The starting design was a 122-residue nanobody that sat against loops and neighbouring helices and strands of its target, an MBL fold hydrolase from Paenibacillus. The complexes described here were modelled, and every binding outcome is a prediction drawn from them, not a measurement.

Target sequence: MTYYRIQCLKTASHTAPEPVFLFMKGFNRTRDVNCYFWLIQGEGKTILVDTGMGGSYPNQLKESAKGSEAGFPVGPGEDTLSQLENHGLKPEQIDIVILTHLHYDHIANIPLFTHAEIVVNKEGWEAARHPIHKVFDQFPHDVLDYMVENMQSKLRLVGKEEEVAPGIRVIWTGGHTACSQAVQIATDIGRVVLTGDVAYLYDNLEEDHPIGYGVNVYESVEALRRLKAAGDVLLPGHDKEIMTRYPEGKIN

Starting nanobody, numbered sequentially along the chain: QLQLVESGGGLVQPGGSLRLSCEASGFNFGFSLMGWYRQAPGKQRELVAFINWQGFPVYADSVKGRFTISRDNAKNTVYLQMNSLRPEDTAIYYCATIPLDPWSFRGNYWYWGKGTPVTVSS

Backbone model:
Amino acid sequence: MTYYRIQCLKTASHTAPEPVFLFMKGFNRTRDVNCYFWLIQGEGKTILVDTGMGGSYPNQLKESAKGSEAGFPVGPGEDTLSQLENHGLKPEQIDIVILTHLHYDHIANIPLFTHAEIVVNKEGWEAARHPIHKVFDQFPHDVLDYMVENMQSKLRLVGKEEEVAPGIRVIWTGGHTACSQAVQIATDIGRVVLTGDVAYLYDNLEEDHPIGYGVNVYESVEALRRLKAAGDVLLPGHDKEIMTRYPEGKIN
Amino acid sequence: QLQLVESGGGLVQPGGSLRLSCEASGFNFGFSLMGWYRQAPGKQRELVAFINWQGFPVYADSVKGRFTISRDNAKNTVYLQMNSLRPEDTAIYYCATIPLDPWSFRGNYWYWGKGTPVTVSS
């Protein structure tokens, strides 16, 4: 049987108005959230979902990193390299990196993984690289250019639903971005779905309430329905409650 | 540099009307949440109305049916039409935006204009 272990890894925190997370709701409140990436181990493979933040960036990316981390403080010893080291890993041991989408807080440390297969939604990659209007341009183009210049042969551009390793599937969601996808993982506690940012908080899942910061609310609503059918355990992209429900981020 | 410039405030009698305008610059207005908050003396700043980039509005219960928010993306401007004004509407009215550009988050929750005073008095 194909079973994976899943470890949630916190790298940064963020505080924003509640309407960012909950569509048109909570205009007098803020929420504190975490930025995560995920370590998945099993079947002789070590897989990441997203890349975390913090640490040492290539020179061409250092100015972007400084600006972004002012709003997304990286916790002490919680940068990507430290998190991997705390779990006995070096970046070259990562076989596959699955990107849920191409926002900075998810791809910031992609330069550590030039040896890994990098899984990205095909249509979403093109849309992020070549936005039809600057209004839809939400992506860190210096990081995307780095990926093209240094990692092109490692990009695996996937369709809307595809198995990327035995027992691991990507499911395109849209909603948050055109490149947004969830990751379904076979585990001993059932099918675990990492929603990415189509659900920021448990509130989005449990109250059936779409995210506020997204390009298509109709896609977000449909994604919530589809992901609830696709998984036995759903894990939102940014909720601090993950660490309460799963002490030390150990999902199973 | 992000700027929000309010206009249209003033003194008005109860039952009267005012239209507030807010001209915005220095950010992606076409993909932003825009709105109005107000602060009466000795009170916390409170939501009046907010509108997303697609024109979907929300209103505080105290103004629903009397105030209308709208936006003109071609002019980077948000409006608040205030009808049937009451003395309790007296406050400083602040234009606000929630930035959607991840690079704009610098530990700030909101970006605010300087405010425009509205006084409803007999």

The interface was largely nonpolar. Binder residues L47, F50, V58 and W110 gathered around target F27, whose backbone formed a hydrogen bond with binder Y37. In CDR1, F31 lay against target V135, Q138 and V215, while CDR3 stretched from target P17 to Y213 and P140. This design was the first baseline, and each candidate carried binder mutations made on the baseline of the time.

The first candidate, W103F, shrank a CDR3 ring that rested on target S64, Y104 and P140. Under this variant, interaction with the target was predicted to be strongly disfavoured. No reliable pose emerged, so it can only be inferred that phenylalanine filled the site less well than the broader indole.

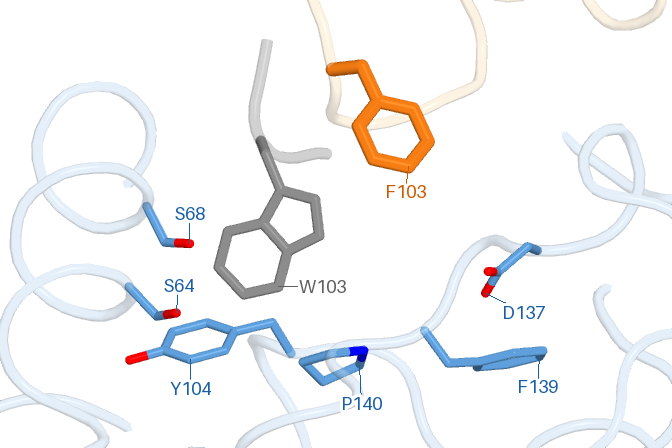
W103F overlaid on the baseline pose near target S64, Y104 and P140, with the old side chain gray, the new one orange and target residues blue. Only one of the repeated predictions is pictured each time, with dashes for its possible hydrogen bonds; the text follows the consensus of the predictions, so the two can differ.

F50L/N52T altered CDR2, where F50 met target F27 and N52 grazed target F23 and M24. Against the baseline, the pair was predicted to leave a far poorer binder. The nanobody could not be placed with confidence. Loss of aromatic packing was a plausible cause, though the threonine may also have mattered.

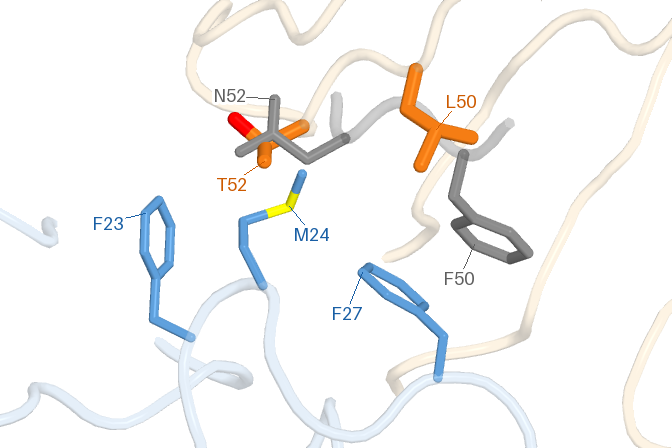
F50L/N52T beside target F23, M24 and F27.

V58T/W103F combined the smaller ring at 103 with a hydroxyl at CDR2 position 58, where valine had touched target M24 and F27. Computed binding dropped steeply, and the pose was uncertain. Since W103F had done likewise alone, little could be learned about V58T.

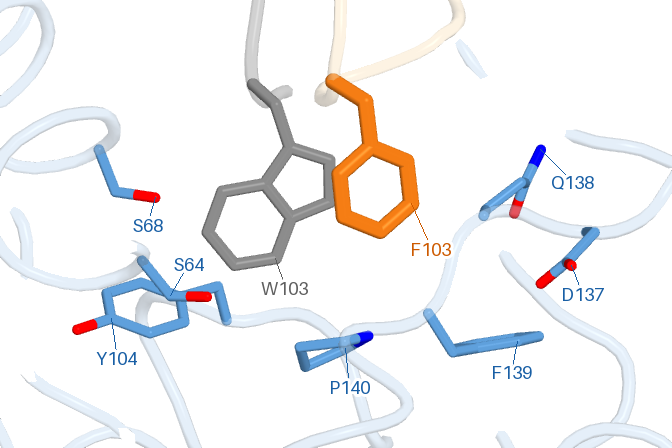
W103F from V58T/W103F, overlaid on the baseline pose near target Y104, Q138 and P140.

F50L/F56Y removed the ring facing target F27 and added a hydroxyl to the CDR2 ring lying on target F23. Once these were introduced, the modelled interaction weakened greatly, leaving no dependable contacts. Both F50L candidates had now fared badly, which suggested a need for the ring without isolating it.

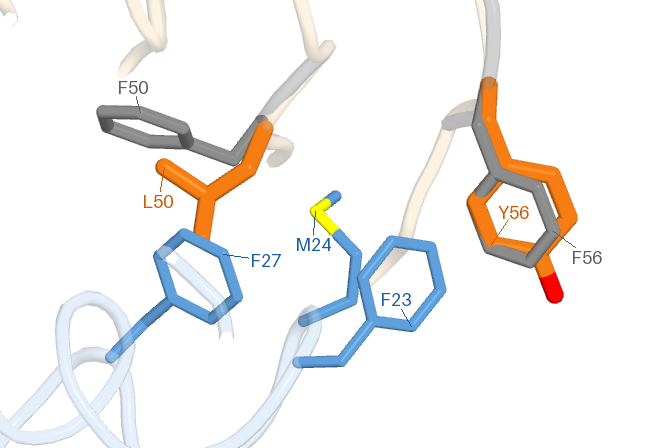
F50L/F56Y overlaid on the baseline pose beside target F23, M24 and F27.

N28I/W103K made a CDR1 residue at the edge of target K134 and V135 nonpolar, and put lysine in place of the indole on target Y104 and P140. Binding was predicted to be heavily disfavoured, with no settled pose. A flexible, charged chain would be a poor substitute for a flat ring, although N28I could have shared the blame.

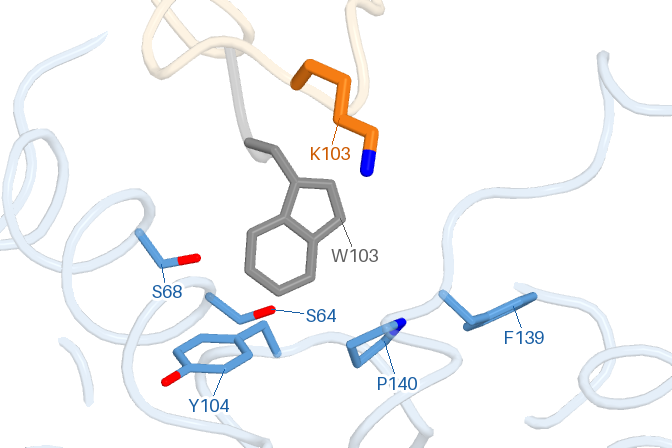
W103K overlaid on the baseline pose near target Y104, F139 and P140.

D101E lengthened an acidic CDR3 side chain that had no steady contact with the target. It was predicted to make a better binder and became the baseline. E101 made no steady contact either, but binder W103 gained packing on target Q138, while binder F105 left target H14. The loop may have adjusted, though the contacts did not directly explain the gain.

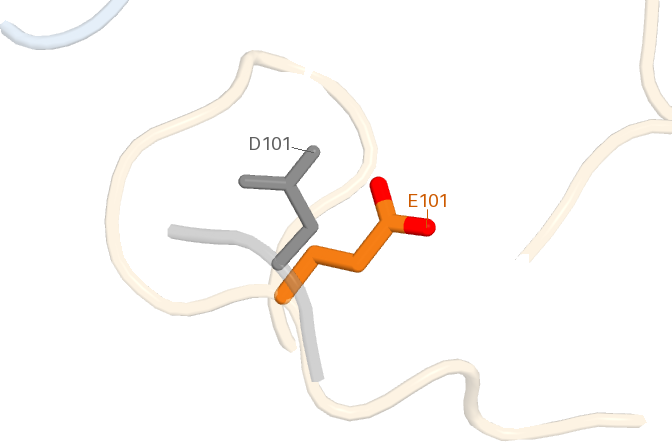
D101E, with no target residue close enough to be drawn.

F31N/I98L changed two nonpolar residues. In the new baseline, F31 touched target V135, Q138, Y213 and V215, and I98 in CDR3 touched target P17 and F27. Expected binding fell sharply. No trustworthy pose remained, and this candidate could not separate the two mutations.

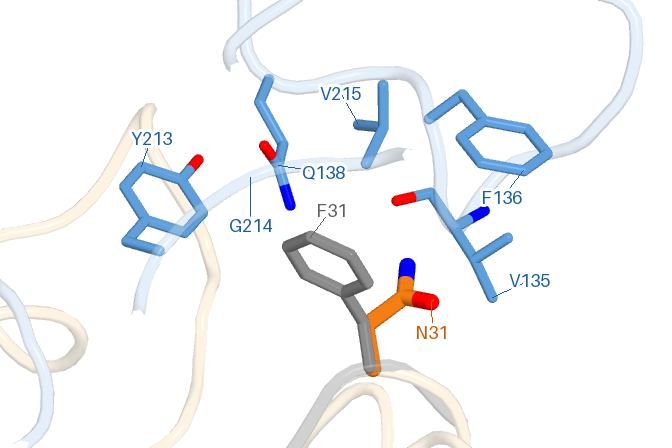
F31N from F31N/I98L, overlaid on the baseline pose among target V135, Q138, Y213 and V215.

F31N was then made alone, exchanging the ring on that same patch for a small amide. The predicted interaction weakened markedly, and the binder had no clear placement. Asparagine probably could not cover the target's valines and tyrosine, and burying its polar group would be costly.

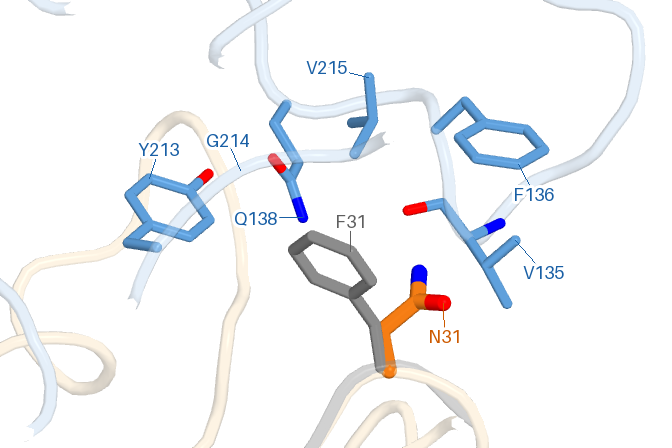
F31N overlaid on the baseline pose among target V135, Q138, Y213 and V215.

N28Y/L100V replaced an asparagine now hydrogen-bonded to the backbone of target V135 and shortened a CDR3 leucine lying on target Y213. Under this pair, association was computed to be strongly disfavoured. With no firm pose to inspect, a lost hydrogen bond, added bulk at 28 and reduced reach at 100 all remained possible causes.

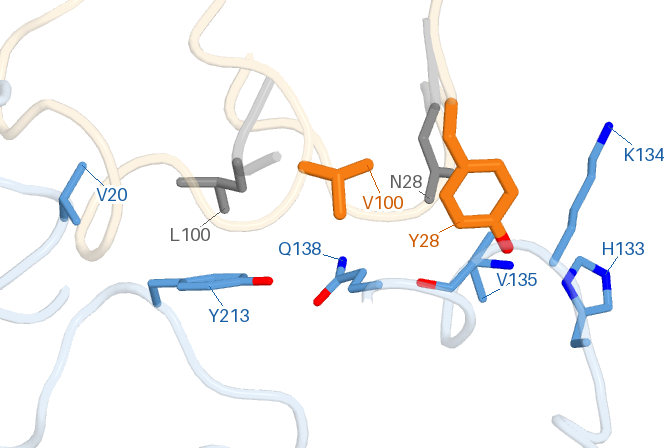
N28Y/L100V overlaid on the baseline pose near target K134, V135 and Y213.

I98L alone moved the branch point of the side chain facing target P17 and F27. It was predicted to leave a much poorer binder, with an unresolved pose. Because the two residues are isomers, shape or backbone preference probably mattered more than hydrophobicity.

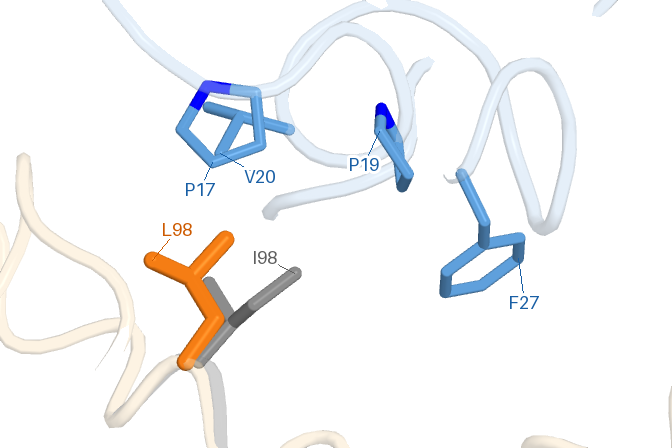
I98L overlaid on the baseline pose beside target P17, P19, V20 and F27.

N28Q/I51L extended the amide bonded to target V135 and reshaped a CDR2 residue that only brushed target M24. Modelled binding dropped a long way, and no convincing complex formed. The longer amide may have overshot its partner, or I51L may have disturbed CDR2.

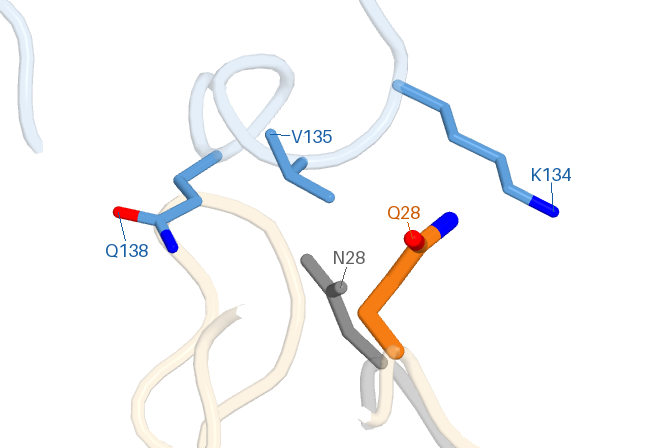
N28Q overlaid on the baseline pose near target K134, V135 and Q138.

N52S/F105P shortened a CDR2 residue now resting on target M24 and put proline in CDR3, where phenylalanine scarcely reached target G67. Once both were introduced, the predicted interaction strengthened, and they joined D101E in the baseline. S52 kept the contact with target M24, although binder F56 lost its own, and P105 settled on target A70 and G71. Proline may have stiffened the loop and fitted closely against these small residues, but neither mutation was tested alone.

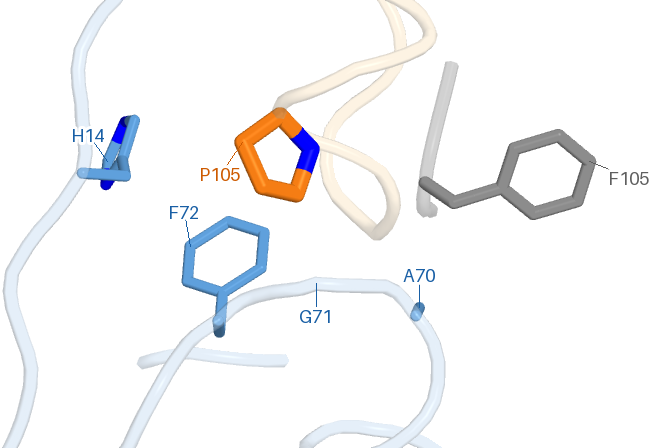
F105P near target A70, G71 and F72, with the old binder overlaid on the new pose.

F31N was applied to this baseline, where the ring lay on target Q138, Y213, G214 and V215. Interaction was again predicted to be greatly disfavoured, without a credible pose. The gains elsewhere apparently could not replace this nonpolar contact.

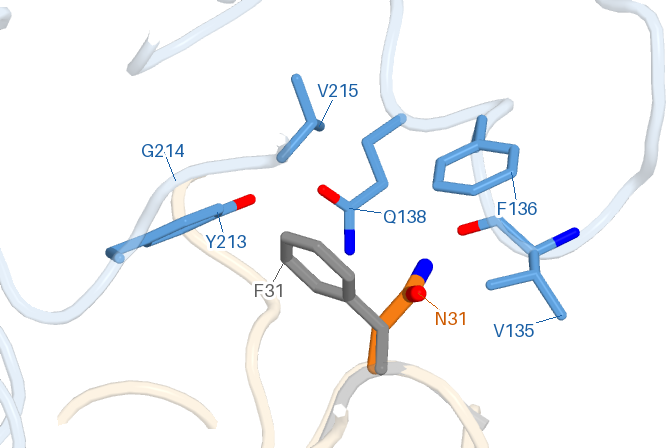
F31N overlaid on the baseline pose among target Q138, Y213, G214 and V215.

W103F/S104L reduced the indole touching target Y104, Q138, F139 and P140 and enlarged a serine that skimmed target F72. The pair was predicted to give a poorer binder. F103 lay at a different site, among target H14, C35, F72, D105 and H238, while L104 still only skimmed target F72. Binder P105 lost target G71, although binder N28 gained packing on target V135, and binder Y109 both packed against and hydrogen-bonded to target T15. The new contacts seemingly did not repay leaving the tryptophan's site.

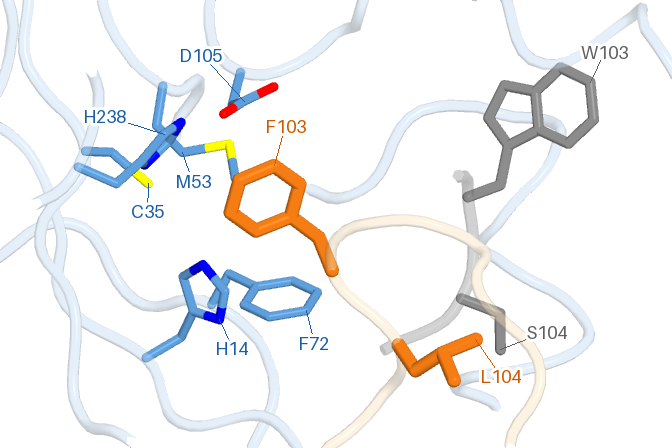
W103F/S104L near target H14, F72, D105 and H238, with the old binder overlaid on the new pose.

I98L was revisited, with the isoleucine now against target P17, P19 and F27. Computed binding dropped, though less severely than before. L98 touched target P17 and V20, giving up P19 and F27. Binder F31 lost target G214 and binder W110 lost target T30, while binder N28 and W53 gained packing on target V135 and F136, respectively. Altered branching again seemed to fit this surface less well.

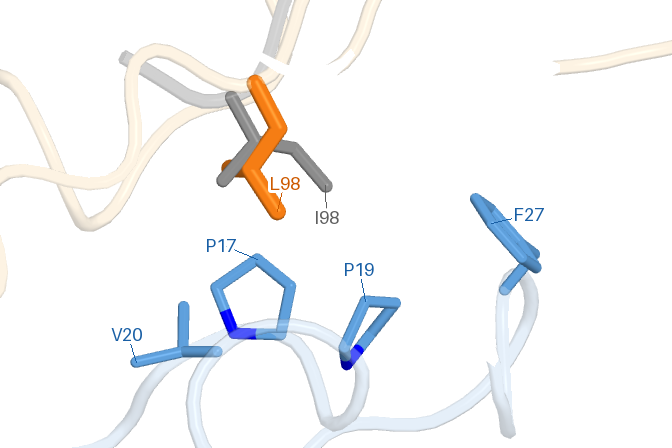
I98L beside target P17, P19, V20 and F27.

The best design overall carried N52S/D101E/F105P. Its interface was modelled with confidence, and it was predicted to bind far better than the start.

Final sequence: QLQLVESGGGLVQPGGSLRLSCEASGFNFGFSLMGWYRQAPGKQRELVAFISWQGFPVYADSVKGRFTISRDNAKNTVYLQMNSLRPEDTAIYYCATIPLEPWSPRGNYWYWGKGTPVTVSS

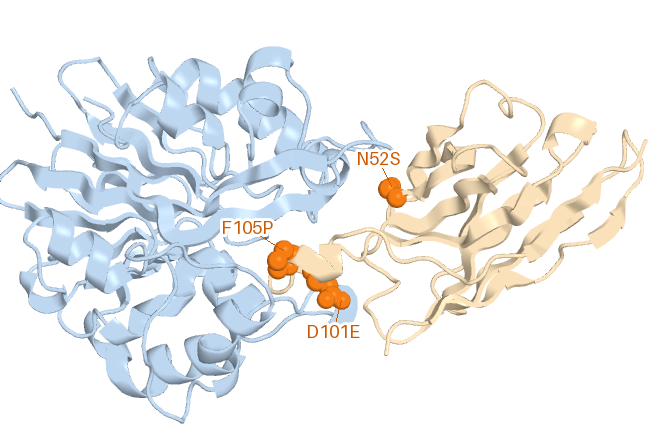
The final complex, with the target pale blue, the binder pale orange and the side chains of N52S/D101E/F105P as orange spheres.

The predictions favoured a binder that covered this target's nonpolar patches with closely fitting side chains. The clearest preferences were phenylalanine at 31 against target Y213 and V215, β-branched isoleucine at 98 against target P17 and F27, and tryptophan at 103 against target Y104 and P140. Paired mutations gave weaker support for keeping aromatic F50 and F56 by target F27 and F23, the short amide of N28 by target V135, and the full length of L100 on target Y213. Gains came at less engaged binder positions, with glutamate at 101 and with serine at 52 and proline at 105 together. The models argued against shrinking the anchoring rings, replacing them with polar groups, or treating leucine as interchangeable with isoleucine.